The target is the terminase small subunit, or possibly one domain of it.

Target sequence: MKYLAKRRTKEQIEKDKQDKKTRIQFTDWLYKQYDISFLPKYFFINLDKVYKGTYKNLNKPVPVEDLWDMWRKKMSFLRKIHEFNTRKGKKIEGAALVTYDLAIILSKYDGYLKWKEEQALAKTGKSEEQVNIDYEKMAISKSPKERDKNNDSLDIDSIIDEI

Starting binder: QEEDEEDIEAAAVRLPQEMAEFIRQVREEHPPEVAAELERLADSEEDPWWAEDEFVMDLMLKKLEAQ

Here is the predicted structure of the unmutated complex.
Amino acid sequence: MKYLAKRRTKEQIEKDKQDKKTRIQFTDWLYKQYDISFLPKYFFINLDKVYKGTYKNLNKPVPVEDLWDMWRKKMSFLRKIHEFNTRKGKKIEGAALVTYDLAIILSKYDGYLKWKEEQALAKTGKSEEQVNIDYEKMAISKSPKERDKNNDSLDIDSIIDEI
Amino acid sequence: QEEDEEDIEAAAVRLPQEMAEFIRQVREEHPPEVAAELERLADSEEDPWWAEDEFVMDLMLKKLEAQ
């Protein structure tokens, strides 16, 4: 039958308004993190495709809340990558760096969703053992690290010296 | 224009490949405690999903500085 274009519920309308507000806050945060005052139009076109799930090889939408959460959590990792590239002579700066980092963040989305789902189950599940039955049968002990005071802390500096 | 954008995205794709190759080399080389930590981080549901990446980048930076 005929589909009416403006048949959104009040809840949907409010969610759409909140999404637009959050997207602006996210890009303002990007300006601060990268110490830039401008992002080119192609970046916002790409970002819109990311939100819709049509960017490059994406097969699902990436909500701004997930994208921003990933970016915050990976910011230290991204800075280390930038240092690594700089030391190797690769100069990626400004808006190009934001574009570079976007591609890296998106490559991590599937892992992020898995981790987020596991976090939600741990918070709401009363039977954590039932949720983790397969892990218990495989892992055997409480955790691989076991908190052994003997040898579970690795000193990265001493390891690098041997490599 | 768009050539520059695609060059940047191609470089971003190469980095995860470099990290994967680095992990493979570490697992085949002699520090078994590093390989065990990588497996623990990859399998642990209690650790943040970004912890393995941080560990790998720290190793790669330290190796680069030592050269």

All structures and binding outcomes here were predicted by computer, not measured.

Step 1 made the changes I8Y and R40K, which were predicted to be damaging, so the starting design remained the incumbent. Ile8, in the binder's first helix, had rested against the target's Ala96, Thr99 and Tyr100. Tyrosine kept only Ala96, and the binder moved, suggesting that the ring was too large for this spot. Binder position 40, in the second helix, made no lasting contact as either arginine or lysine.

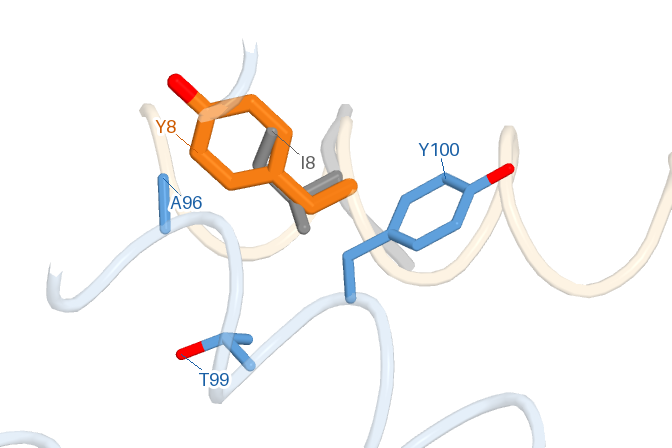
I8Y near target Ala96, Thr99 and Tyr100, with the old side chain gray, the new one orange and target residues blue. Each close-up shows one of several predicted models, with close polar atoms joined by dashes; a bond that most other predictions lack is treated as absent in the text.

Step 2 tried E9D and E54K, a pair expected to reduce affinity sharply and not kept. The shorter Asp9 still formed a salt bridge with the target's Lys56 but no longer lay against it. Glu54, in the binder's third helix, had hydrogen-bonded to target Ser76 and the Phe77 backbone and paired with Lys80. Lysine lost those bonds and brought positive charge to an already positive surface, making it the likelier culprit.

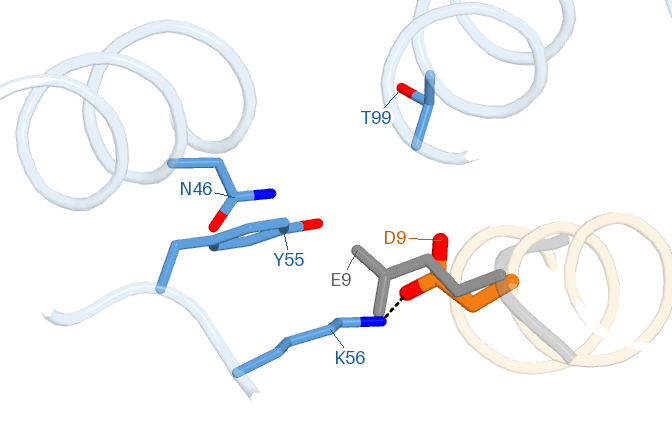
E9D with target Asn46, Tyr55, Lys56 and Thr99.

Step 3 combined E5L, V13R and W49Q. This was predicted to be advantageous and became the incumbent. Leu5 traded the glutamate's hydrogen bond to target Asn46 for contact with Thr99 while staying against Tyr42, a sensible setting for a nonpolar side chain. Binder position 13 stayed off the target. Trp49 had lain among target residues including Met70, Lys108, Tyr112 and Trp115, whereas glutamine only skimmed that area, so the tryptophan was apparently dispensable. The binder's Ala12 and Leu15 also gained contact with target Ile104. No single change could be given the credit.

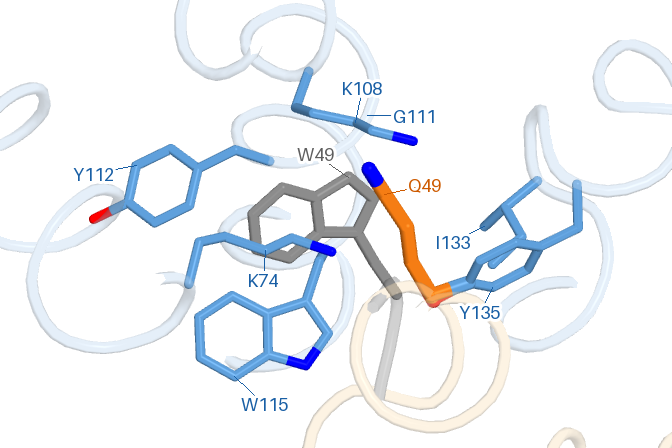
W49Q with target Lys74, Lys108, Gly111, Tyr112 and Trp115.

In step 4, L15F, L64P and A66S were predicted to be very harmful and were discarded. Phe15 added the target's Phe77 to the leucine's partners, Ile81 and Ile104, but the binder shifted and its Ala12 lost Ile104. Pro64 gave up the leucine's contacts with target Phe84 and Arg87, and Ser66 lost a faint one with Ile160. Proline lacks the backbone NH that a helix needs, so it may have disturbed the end of the third helix.

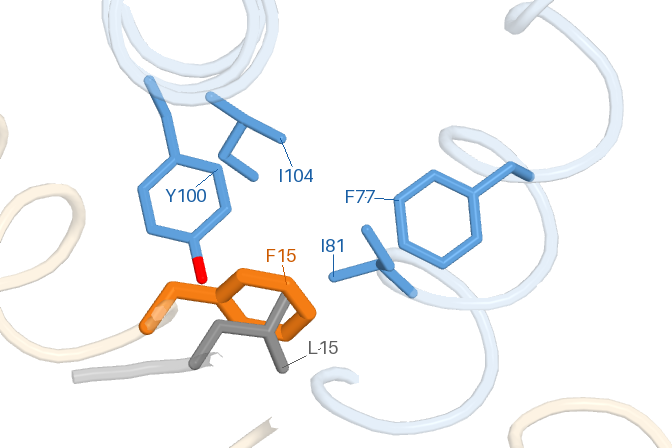
L15F with target Phe77, Ile81, Tyr100 and Ile104.

Step 5 introduced A36M, F55H and L61F, and a large drop in predicted affinity left the incumbent in place. Binder positions 36 and 55 had no persistent target contact before or after. Leu61, in the third helix, had fitted against the target's Lys80, Glu83 and Phe84. Phenylalanine exchanged Lys80 for Arg87, and the binder settled differently, losing the salt bridge from its Glu18 to target Lys88.

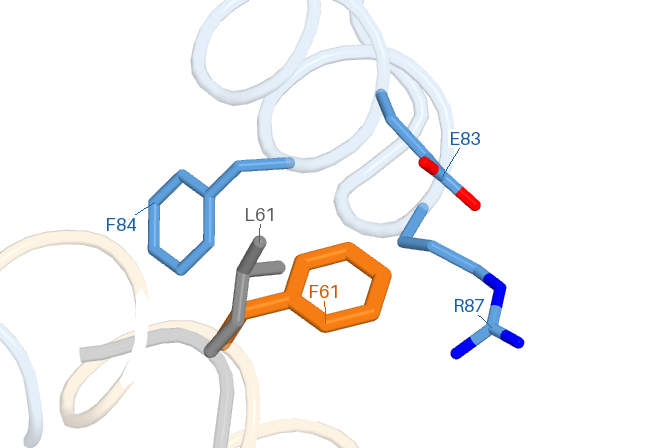
L61F with target Glu83, Phe84 and Arg87.

Step 6 paired D47N with L61F, which was predicted to be harmful and was dropped. Binder loop residue 47 touched the target's Trp115 in either form. Phe61 again lost target Lys80, and as the binder moved, its Ala12 and Leu15 came away from Ile104. Two setbacks sharing L61F suggested that the ring fitted less well than leucine, although it was never tested alone.

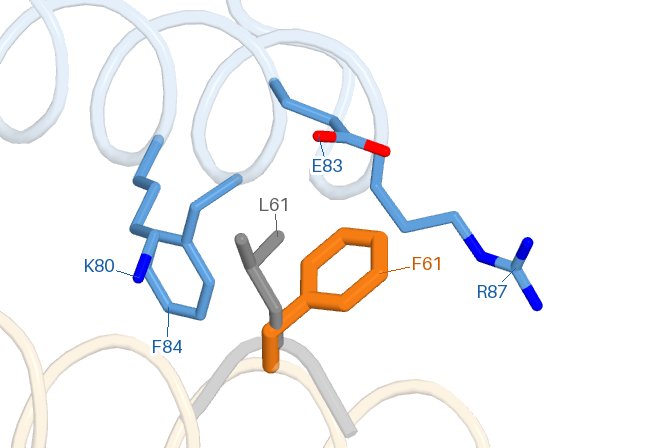
L61F with target Lys80, Glu83, Phe84 and Arg87.

Step 7 brought I8A and E46D, which were expected to enhance affinity and were carried forward. Ala8 released the target's Thr99 but kept Ala96 and Tyr100. The binder repositioned, with its Leu5 reaching target Phe43 and Ala95 and its Glu6 hydrogen-bonding to Tyr42, although its Glu9 lost bonds to Tyr55 and Lys56. In the binder's loop, Asp46 lost the glutamate's backbone hydrogen bond to target Trp115. A plausible reading was that the smaller residue at 8 let the first helix seat more snugly.

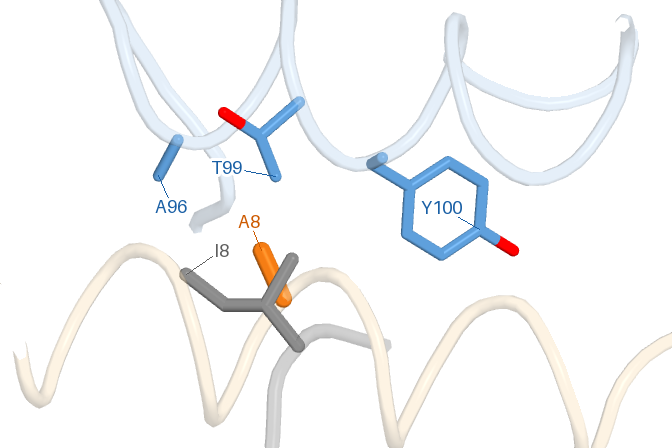
I8A with target Ala96, Thr99 and Tyr100.

Step 8, E37K with Q49L, was predicted to be tolerated but brought no gain, and the incumbent stayed. Lys37 reached the target's Leu154 from the second helix, where glutamate had made no regular contact. Leu49 sat against target Gly111, which glutamine had only grazed, while the binder's Asp47 lost Trp115. Extra nonpolar contact at this edge seemed to be worth little.

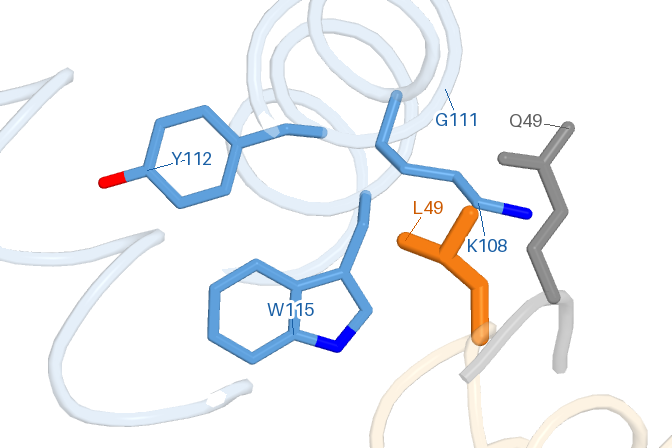
Q49L with target Lys108, Gly111, Tyr112 and Trp115.

In step 9, P31L and D58E were predicted to be harmless, with no benefit to justify keeping them. Leu31 met Glu162 and Ile163 at the target's C-terminus, which proline had not steadily done in the incumbent. Glu58 preserved the aspartate's salt bridge to target Lys80 without lying as closely against it. Either acid appeared able to serve there.

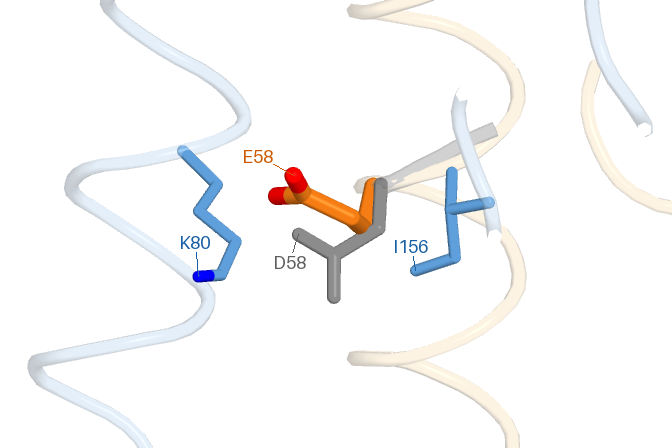
D58E with target Lys80 and Ile156.

Step 10 tested E9R and L61N, which were predicted to be severely damaging and were rejected. Glu9 had lain against the target's Lys56, but arginine, which shares lysine's charge, touched Ile160 instead. Asn61 hydrogen-bonded to the backbone of target Lys80 and Phe84, yet offered less nonpolar surface than leucine. The binder shifted and its Leu5 lost target Phe43 and Ala95. Either change could have been responsible, and the new hydrogen bonds did not make up the loss.

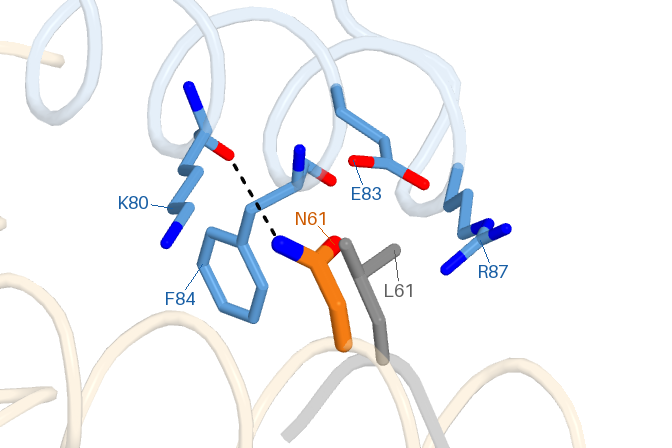
L61N with target Lys80, Glu83, Phe84 and Arg87.

Step 11 used A12I and R40Y. Affinity was expected to fall steeply, so neither was retained. Ala12 had nestled against the target's Tyr100 and Ile104, while isoleucine held only Tyr100, and the binder's Leu5 again lost Phe43 and Ala95. Binder position 40 remained clear of the target. The branched side chain at 12 probably propped the first helix away from the surface.

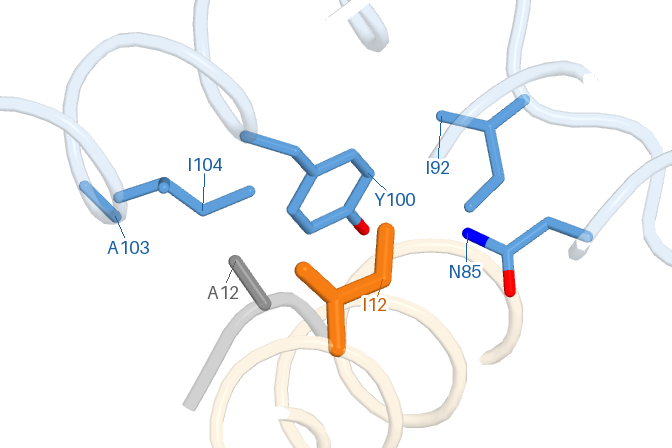
A12I with target Tyr100, Ala103 and Ile104.

Step 12 made A11R and D58S, which left predicted affinity about the same and were not adopted. Arg11 touched the target's Tyr100 as alanine had, so this first-helix position seemed to have room to spare. Ser58 gave up the salt bridge to target Lys80. That bridge was apparently optional, perhaps because the binder's Glu54 could pair with the same lysine.

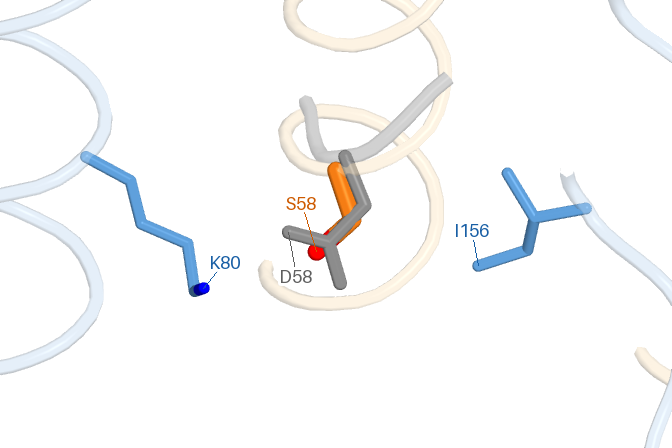
D58S with target Lys80 and Ile156.

Step 13, M60F with E65I, was predicted to be damaging and was set aside. Phe60 met the target's Phe84 just as methionine had. Ile65 stayed against target Arg87 and removed an unfavorable approach to Glu83, but sacrificed the salt bridge to Arg87. The binder's Glu54 also lost its hydrogen bond to the target's Phe77 backbone. Either the lost charge pair or the stiffer ring at 60 might have caused the decline.

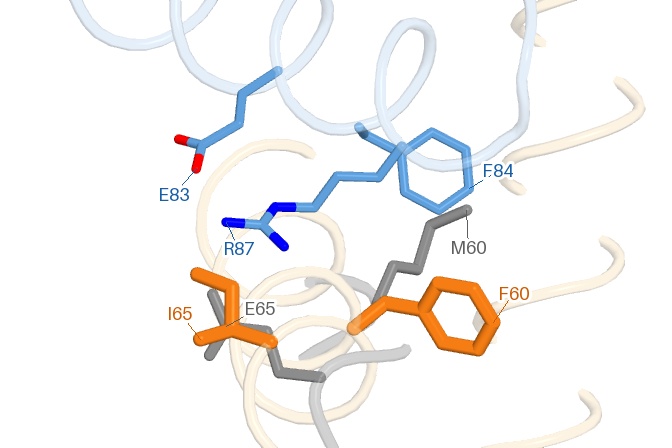
E65I and M60F with target Glu83, Phe84 and Arg87.

Step 14 combined A8G, W50I and K62E, and the result, predicted to be very harmful, was not kept. Gly8 lost the target's Ala96 and only brushed Tyr100. The binder moved, undoing the contacts its Leu5 and Glu6 had gained in step 7. Ile50 touched target Lys73 as well as the tryptophan's partner Lys74, and binder position 62 made no stable contact either way. Glycine was the natural suspect, since it removes the methyl group and tends to destabilize helices.

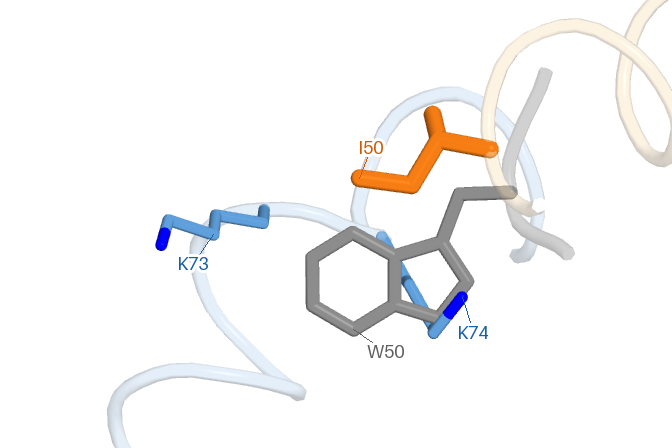
W50I with target Lys73 and Lys74.

In step 15, L5Y and E18L were expected to reduce affinity greatly, and the incumbent stood. Tyr5 kept the target's Tyr42 and Ala95 and added Ala96, but lost Phe43 and Thr99. Leu18 left the glutamate's partner, target Phe84, for Glu162 and Ile163. The binder rearranged and its Ala8 lost target Ala96. Tyrosine may have been too bulky for the leucine's niche, though the change at 18 could also have contributed.

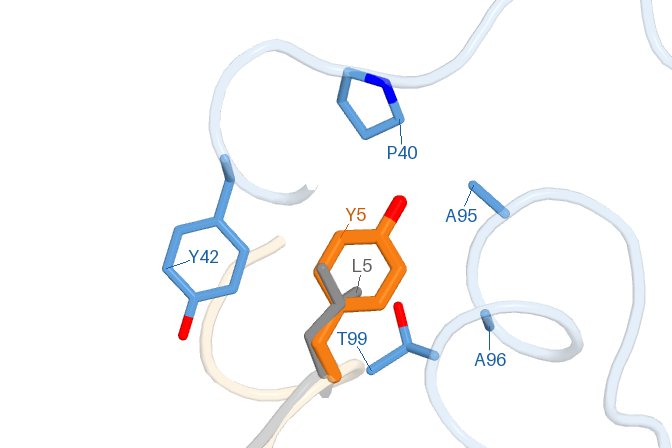
L5Y with target Pro40, Tyr42, Ala95, Ala96 and Thr99.

Step 16 tried A8E and R40N, which were predicted to be highly damaging and were abandoned. Glu8 kept the target's Ala96 but lost Tyr100, and the displaced binder's Leu5 let go of Phe43 and Ala95. Asn40 made only glancing contact with target Asp148. A long, charged side chain likely suited this tight, mostly nonpolar site poorly, although an effect of losing Arg40 on the binder's fold could not be excluded.

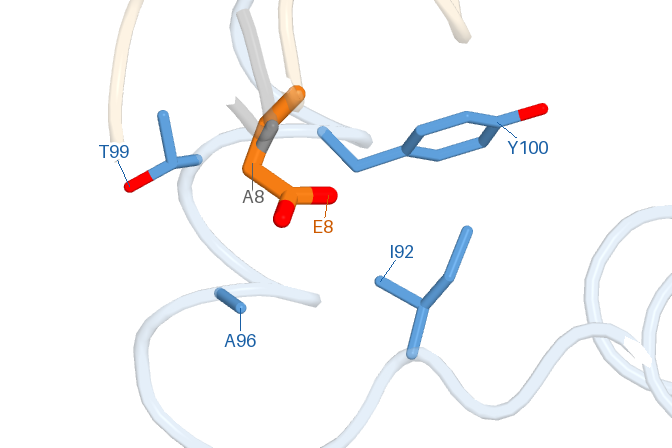
A8E with target Ile92, Ala96, Thr99 and Tyr100.

Step 17 introduced A12Q and W50N. These were predicted to be strongly harmful, so the incumbent held. Gln12 stayed on the target's Tyr100 but swapped Ile104 for Ala103, and the binder's Leu5 lost Phe43 and Ala95 as it had with Ile12. This reinforced the inference that position 12 needed to be small. Asn50 only skimmed target Lys73, Lys74 and Phe77, where tryptophan had rested against Lys74, which may have added to the cost.

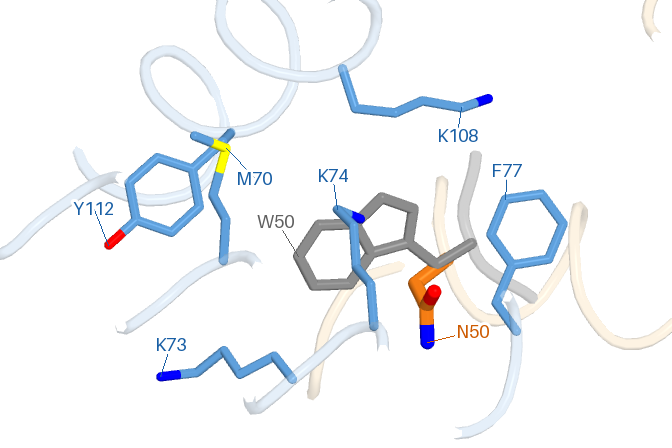
W50N with target Lys73, Lys74 and Phe77.

Step 18 paired W50I with L64E, which was predicted to be helpful and became the incumbent. Ile50 lay along the target's Lys73 and Lys74, whose hydrocarbon stems can accommodate a nonpolar neighbor, while tryptophan had held only Lys74. Glu64 retained the leucine's contacts with target Phe84, Arg87 and Lys88. Its negative charge plausibly suited those basic residues, though no salt bridge appeared. The two effects could not be separated, but the result suggested that W50I had not been the main problem in step 14.

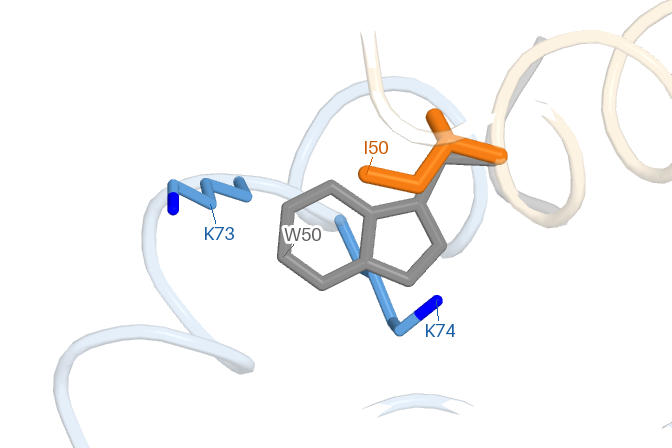
W50I with target Lys73 and Lys74.

That design was the best overall, with a confidently modelled interface and predicted binding far better than at the start. It carried E5L, I8A, V13R, E46D, W49Q, W50I and L64E.

Final binder: QEEDLEDAEAAARRLPQEMAEFIRQVREEHPPEVAAELERLADSEDDPQIAEDEFVMDLMLKKEEAQ

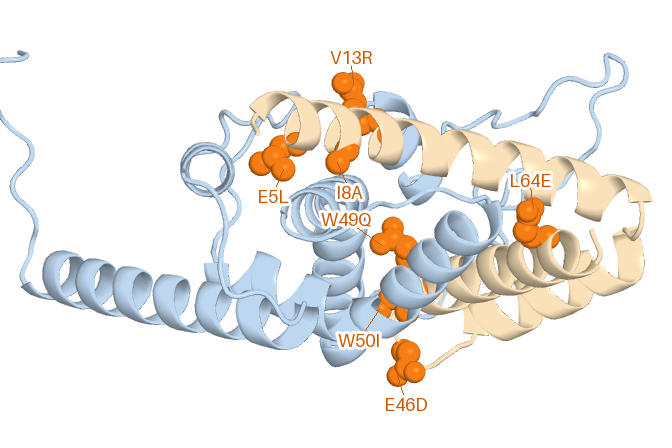
The whole final complex, with the target pale blue, the binder pale orange and side chains that differ from the start as orange spheres.

The predictions favored a binder that held this target with its first and third helices. On the first, they favored leucine at 5 against target Tyr42, Phe43, Ala95 and Thr99, alanine at 8 and 12 along Ala96, Tyr100 and Ile104, and leucine at 15 against Ile81 and Ile104. On the third, they favored nonpolar Met57, Met60 and Leu61 around target Phe84, with Ile50 along Lys73 and Lys74. Acidic binder residues complemented the basic target surface: Glu6 at Lys56, Asp53 at Lys108, Glu54 at Lys80, and Glu64 and Glu65 near Arg87. Binder positions 11, 49 and 58 appeared forgiving.

The changes to avoid, all inferred from combinations, were larger side chains at binder positions 8 and 12, glycine at 8, aromatic rings at 5, 15 and 61, asparagine at 50 or 61, proline at 64, and positive charge at 9 or 54. Above all, the predictions favored a close-fitting first helix over added bulk.